The starting design is a 65-residue helical minibinder that lies against a bacterial STAS domain-containing protein, chiefly through its third and fourth helices. All structures and binding outcomes described here are computed predictions, with no experimental measurement behind them.

Target sequence: MNTPSARLLVLAGEKFSCIKIVGRANFVSSLDFKTLVNELRRRGQDYLVLDLSECALMDSTFLGVLAGLGLKNSAAQKDPCDGGIELLNPNTRISELLENLGVLHLFKVTEGPLKPPPGAESLTPAPLNHSKEEVTRACLEAHRALMDINPANVSKFKDVAQFLAENLKSRKPGE

Starting design: MTEEELDAMTDEEFDKYFRQEVKEYKRKKKNGELTNKERDDFAFAVPFALMDGIPEYFELVKELN

Modelled complex:
Amino acid sequence: MNTPSARLLVLAGEKFSCIKIVGRANFVSSLDFKTLVNELRRRGQDYLVLDLSECALMDSTFLGVLAGLGLKNSAAQKDPCDGGIELLNPNTRISELLENLGVLHLFKVTEGPLKPPPGAESLTPAPLNHSKEEVTRACLEAHRALMDINPANVSKFKDVAQFLAENLKSRKPGE
Amino acid sequence: MTEEELDAMTDEEFDKYFRQEVKEYKRKKKNGELTNKERDDFAFAVPFALMDGIPEYFELVKELN
Repeated sequence: MNTPSARLLVLAGEKFSCIKIVGRANFVSSLDFKTLVNELRRRGQDYLVLDLSECALMDSTFLGVLAGLGLKNSAAQKDPCDGGIELLNPNTRISELLENLGVLHLFKVTEGPLKPPPGAESLTPAPLNHSKEEVTRACLEAHRALMDINPANVSKFKDVAQFLAENLKSRKPGE
Repeated sequence: MTEEELDAMTDEEFDKYFRQEVKEYKRKKKNGELTNKERDDFAFAVPFALMDGIPEYFELVKELN
């Protein structure tokens, strides 16, 4: 019944990093994933291989976080296809989700065996505690990213985004 | 509801829970009875409702706007 959130297995290399996602990537994994990617970027590692060979499903929150990270790389570079994120071995369901949301173009999709990065260091991401506000904000931002990238997503997600935005607004009556 | 309590529910239990919470939220919002705690607790349940991609849950949230 209750499927555990996906596990993230990390090989941090000199030229690129590999993140393997095992299981079902949902909003919980998306928060940890975003933190991990931002940390790798801060260490100067801009290219990411996401090993999806054992990733069964993604929800819209995870897809939105992923698309937002792909959009950031695309905006920093002139070549949209060189967004710095490679999706290795996605299953048909995940590929169809990305295509239906109109965000597949942000990524390089490849098949085949993983080639470990040279000089790879295995990392175990620490579990993070996330406040209800952080969860709500991450969910809102993920769905905004999907709407910003592809206007066809606006009708799908605008009402959820509006609801979450109003909740966040009421928590901060003024700074 | 805590994250652990929501995670412990079966799909059928969560469906009943979420639909009832939407109904109560809508009623309390209309009557001016919502507390900040109730707003926060319900907003936290929304990401859980979205995990399975059920279109009906998106429509239920739309009714609250």

On the binder's third helix, P47, F48 and M51 gather around the target's F27, while D40 and D41 form salt bridges with the target's R171 and K132. Binder residues Y25, F42, V46, V61 and L64 surround the target's F163, and L50 and F58 cover its V160. Each candidate is compared with the reference, the best design so far, which is initially this one.

The first candidate carries T10Y in a binder loop and ranks worse. T10 only grazes the target's M1, whereas Y10 makes a backbone hydrogen bond to the target's R93 in a different pose. The new bond thus belongs to a rearranged complex, and the mutation is dropped.

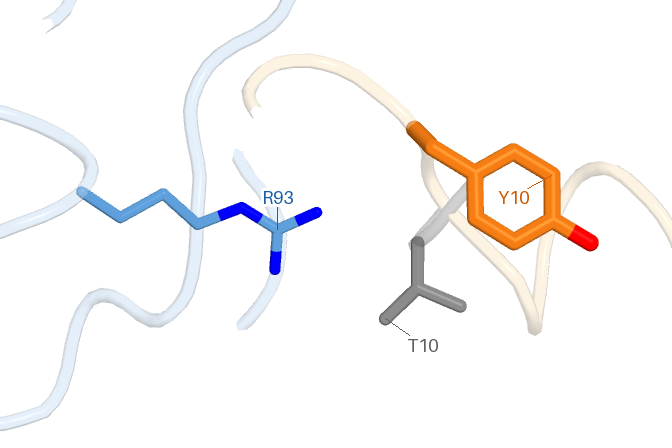
T10Y near the target's R93, with the old binder laid onto the new pose, the old side chain gray, the new one orange and target residues blue. In every panel, a dashed line is a polar contact in that particular model; some don't hold up in repeat predictions, and the text doesn't count them.

N31R, in the second helix, brings a large predicted gain and becomes the reference. Neither side chain touches the target steadily, so the effect is presumably indirect. Elsewhere, binder Y25 gains a hydrogen bond to target N167, binder K29 a salt bridge with target E166, and binder N36 packing against target R171. Binder A43 and P47 lose contact with target N167 and V135, respectively.

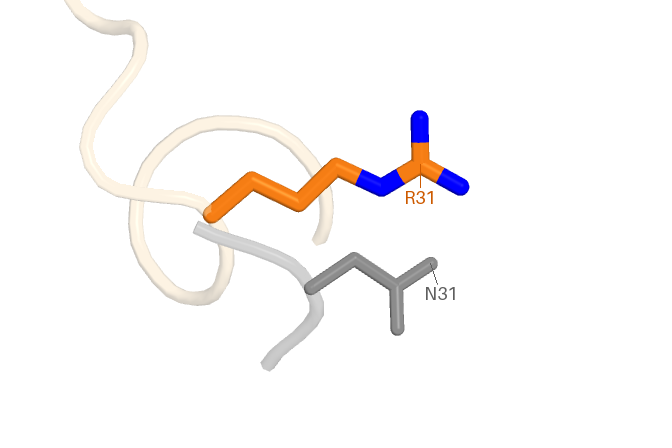
N31R, with no target residue close enough to be drawn.

With A8N, in the first helix, the modelled interaction gets much weaker, and alanine stays. A8 brushes the target's N2, while N8 has no lasting contact. The binder's Y25 loses its bond to target N167, and its N36 lets go of target R171 and K172. Asparagine suits helices less well than alanine, which may explain these distant changes.

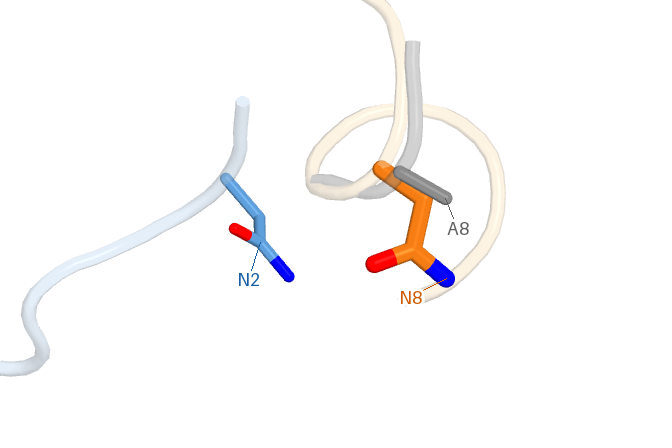
A8N beside the target's N2.

V61I, in the fourth helix, ranks better and is carried forward. Both side chains pack against the target's V160 and F163. Isoleucine is one carbon larger and probably fills this hydrophobic site more completely.

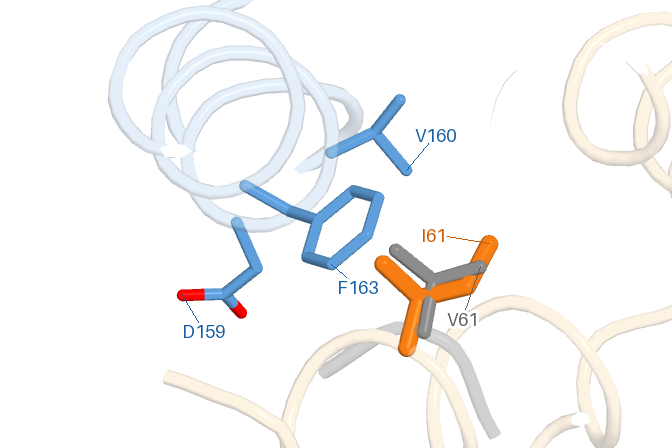
V61I with the target's D159, V160 and F163.

Together, T35L and D41V give a large predicted loss and are discarded. L35 rests against the target's E175, which T35 hardly reaches, but V41 gives up the salt bridge to target K132 and makes no steady contact. Binder V46 also leaves target F163. The lost charge pair is a plausible cause, although neither mutation is tested alone.

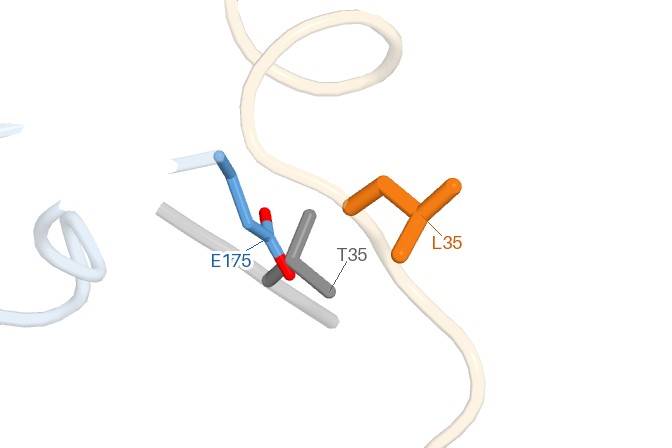
T35L beside the target's E175.

The candidate with D40Q, in the third helix, ranks worse, so aspartate remains. Glutamine lies against the target's K132 and R171 but, being neutral, cannot keep the salt bridge to R171. The binder's N36 also loses its hold on target R171 and K172. Charge pairing appears to be worth more here than packing.

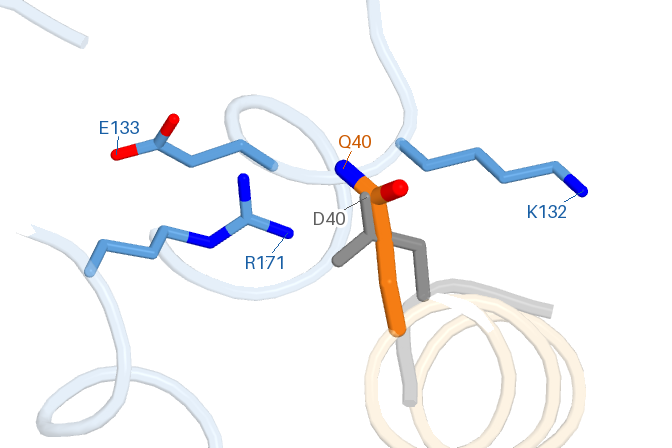
D40Q with the target's K132, E133 and R171.

M9R leaves the ranking essentially unchanged and is not adopted. In this loop, M9 skims the target's N2, while R9 forms a backbone-to-backbone hydrogen bond with the target's M1, a bond that does not use arginine's charge. Binder E3 meanwhile loses contact with target V28.

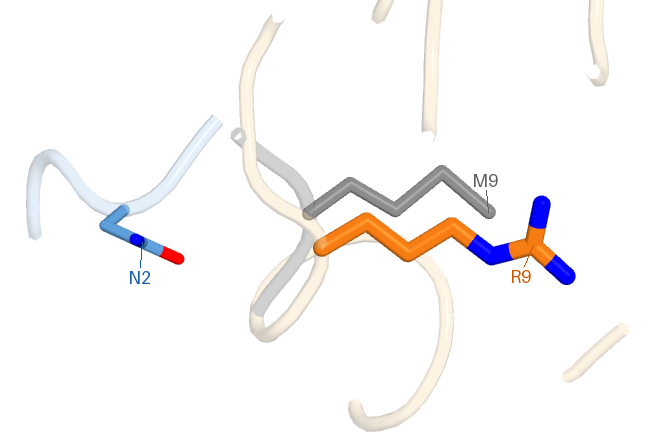
M9R beside the target's N2.

Combining A8R with T10V makes the modelled interaction much weaker, and both are set aside. R8 loses alanine's faint contact with the target's N2, and neither residue at position 10 engages the target steadily. The binder's M1 and E3 detach from target K132 and V28, which suggests a disturbed N-terminal segment without showing which mutation is responsible.

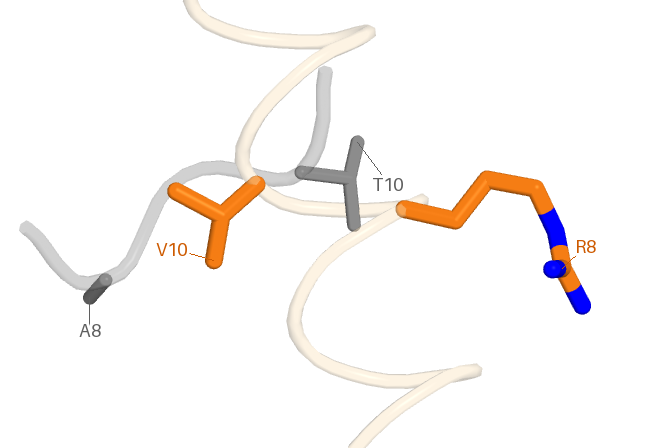
A8R and T10V, with the old binder laid onto the new pose and no target residue close enough to be drawn.

R39E paired with N65Q ranks far worse, and the reference stands. In the reference, binder R39 bonds through its backbone to target N167 and packs against S170, though it lies near the like charge of K172. Binder N65 hydrogen-bonds to the backbone of target D159 and F163 and packs against Q162 and F163. The candidate cannot be placed reliably, so its contacts offer no explanation.

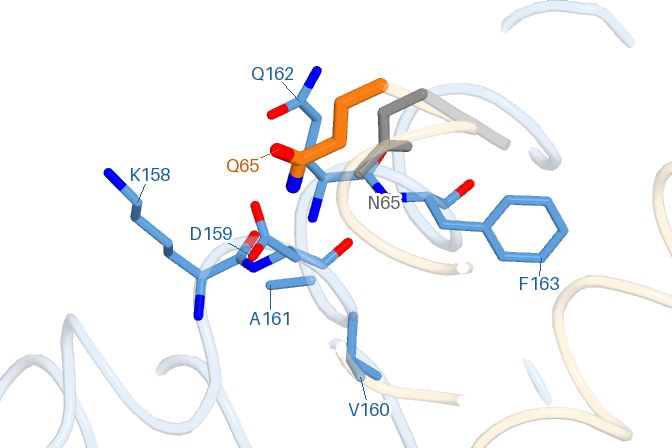
N65Q with the target's K158, D159, V160, A161, Q162 and F163, the variant laid onto the earlier design's pose.

N65Q alone produces a large predicted loss and is rejected. The longer amide bonds to and packs against the target's Q162, but loses both the backbone hydrogen bonds and the packing on target F163. Binder Y25 also parts from target N167. Glutamine seems to overreach this site, and since it suffices for a large loss, the preceding pair says little about R39E.

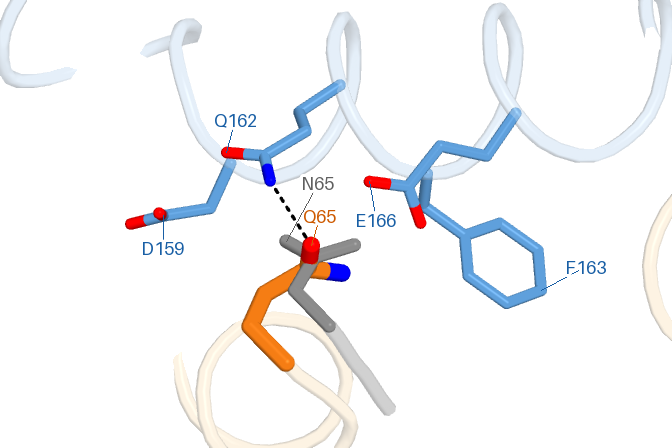
N65Q with the target's D159, Q162, F163 and E166.

I61R ranks far worse, leaving isoleucine in place. I61 sits against the target's V160 and F163, whereas the arginine candidate has no dependable pose. A long, charged side chain is probably hard to accommodate on so nonpolar a surface.

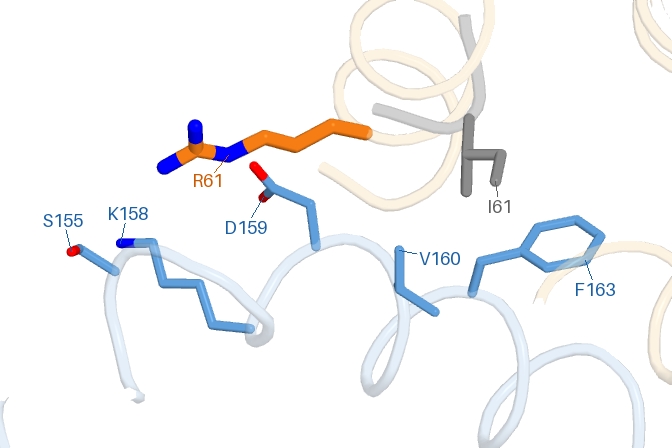
I61R with the target's S155, K158, D159, V160 and F163, the variant laid onto the earlier design's pose.

With P47G, in the third helix, the modelled interaction gets stronger, and this candidate becomes the reference. Proline packs against the target's F27 and C139, while glycine scarcely meets F27. However, binder F44, F48 and R39 now reach target F27, V28 and R171, respectively, although binder V46 leaves target L164. Removing the rigid ring may let the helix settle so that its neighbours pack better.

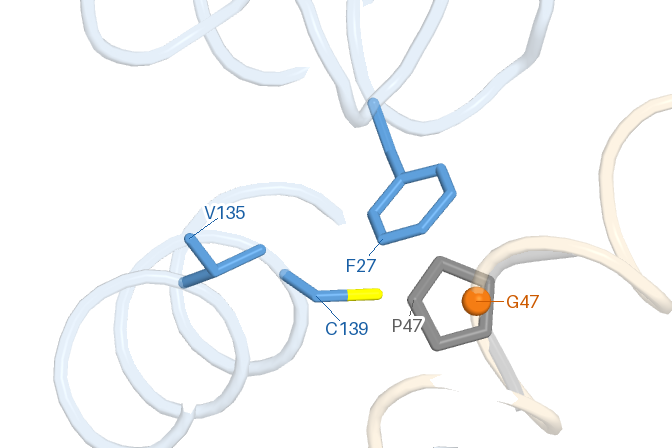
P47G with the target's F27, V135 and C139.

A43H, one turn earlier, leads to a large predicted loss and is not kept. Alanine packs against the target's T136, and histidine adds a hydrogen bond to it and packing on target L164. Yet the binder's M1, Y25 and R39 lose contacts with target K132, N167 and R171, respectively. The bulky ring may wedge the surfaces apart.

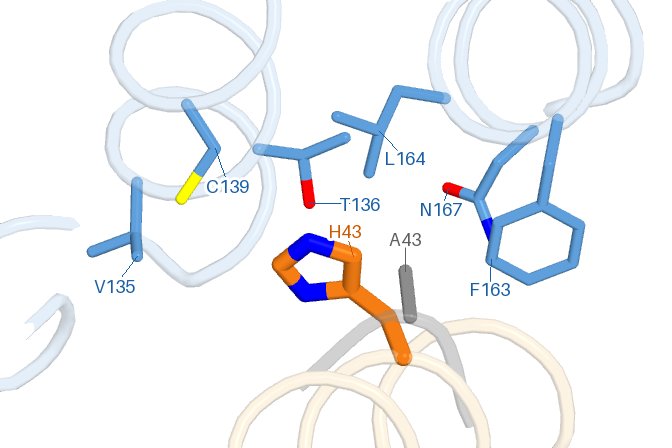
A43H with the target's V135, T136, C139, F163, L164 and N167.

The E3D candidate ranks about level with the reference, so glutamate stays. E3, in the first helix, packs against the target's V28, which the shorter aspartate only just reaches. That contact seems to contribute little.

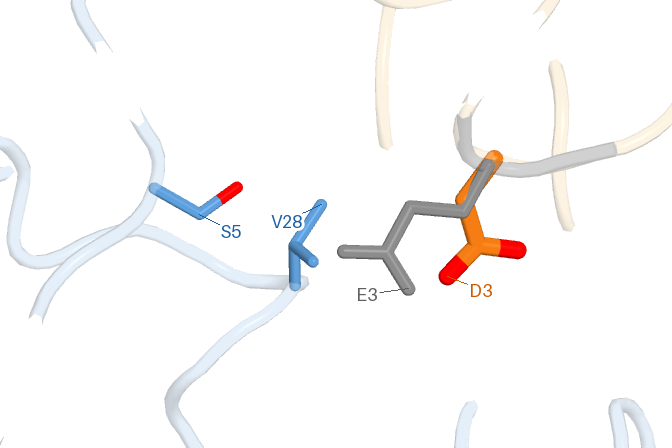
E3D with the target's S5 and V28.

F48Y and G53E together yield a predicted gain and are both carried forward. Y48 preserves the aromatic packing against the target's F27 and V28 and extends it to the target's M1. In the following loop, E53 lightly touches target S60 and L97, where glycine has no steady contact. Binder M9 also gains a backbone bond with target M1. The tyrosine's wider reach may help, but the two mutations are not separated.

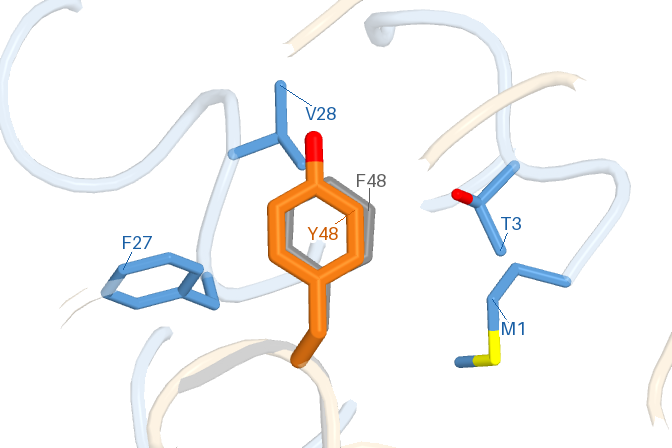
F48Y with the target's M1, T3, F27 and V28.

N65V makes no appreciable difference to the ranking, and asparagine is retained. Valine cannot form asparagine's hydrogen bonds to the target backbone, but it packs against target D159, Q162 and F163. Set beside the glutamine result, this suggests that a compact side chain touching F163 matters more than those bonds.

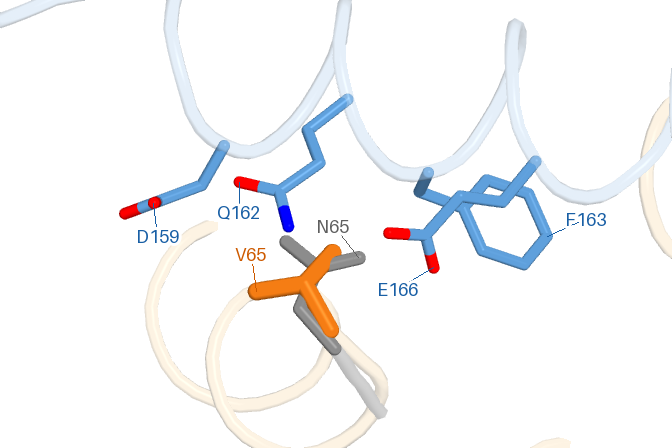
N65V with the target's D159, Q162, F163 and E166.

The best design overall carries N31R, P47G, F48Y, G53E and V61I. It ranks far better than the start, and its interface is predicted with confidence.

Final design: MTEEELDAMTDEEFDKYFRQEVKEYKRKKKRGELTNKERDDFAFAVGYALMDEIPEYFELIKELN

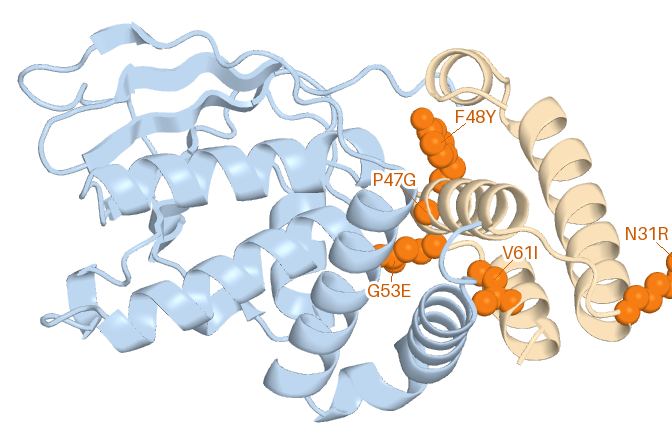
The whole final complex, with the target pale blue, the binder pale orange and the side chains that differ from the start as orange spheres.

The predictions favor a binder that covers two hydrophobic patches on this target. Around the target's V160 and F163, binder Y25, F42, V46, L50, F58, I61 and L64 supply aromatic and aliphatic packing. Of these, only position 61 is varied, and it prefers isoleucine to valine and strongly disfavors arginine. Nearby, position 65 accepts compact asparagine or valine but not the longer glutamine. Around the target's F27, binder F44, Y48 and M51 provide large side chains, while positions 43 and 47 do best small, as alanine and glycine.

Beside these patches, the predictions favor aspartate at binder position 40 facing target R171 and, less certainly, at 41 facing target K132. The leading designs also link binder Y25 and K29 to target N167 and E166. Arginine is favored at 31 and alanine at 8, despite little or no direct contact, whereas tyrosine at 10 is disfavored. The changes to avoid are those that put charge into the hydrophobic patch at F163, remove a salt bridge, or add bulk that gains a local contact at the expense of the surrounding interface.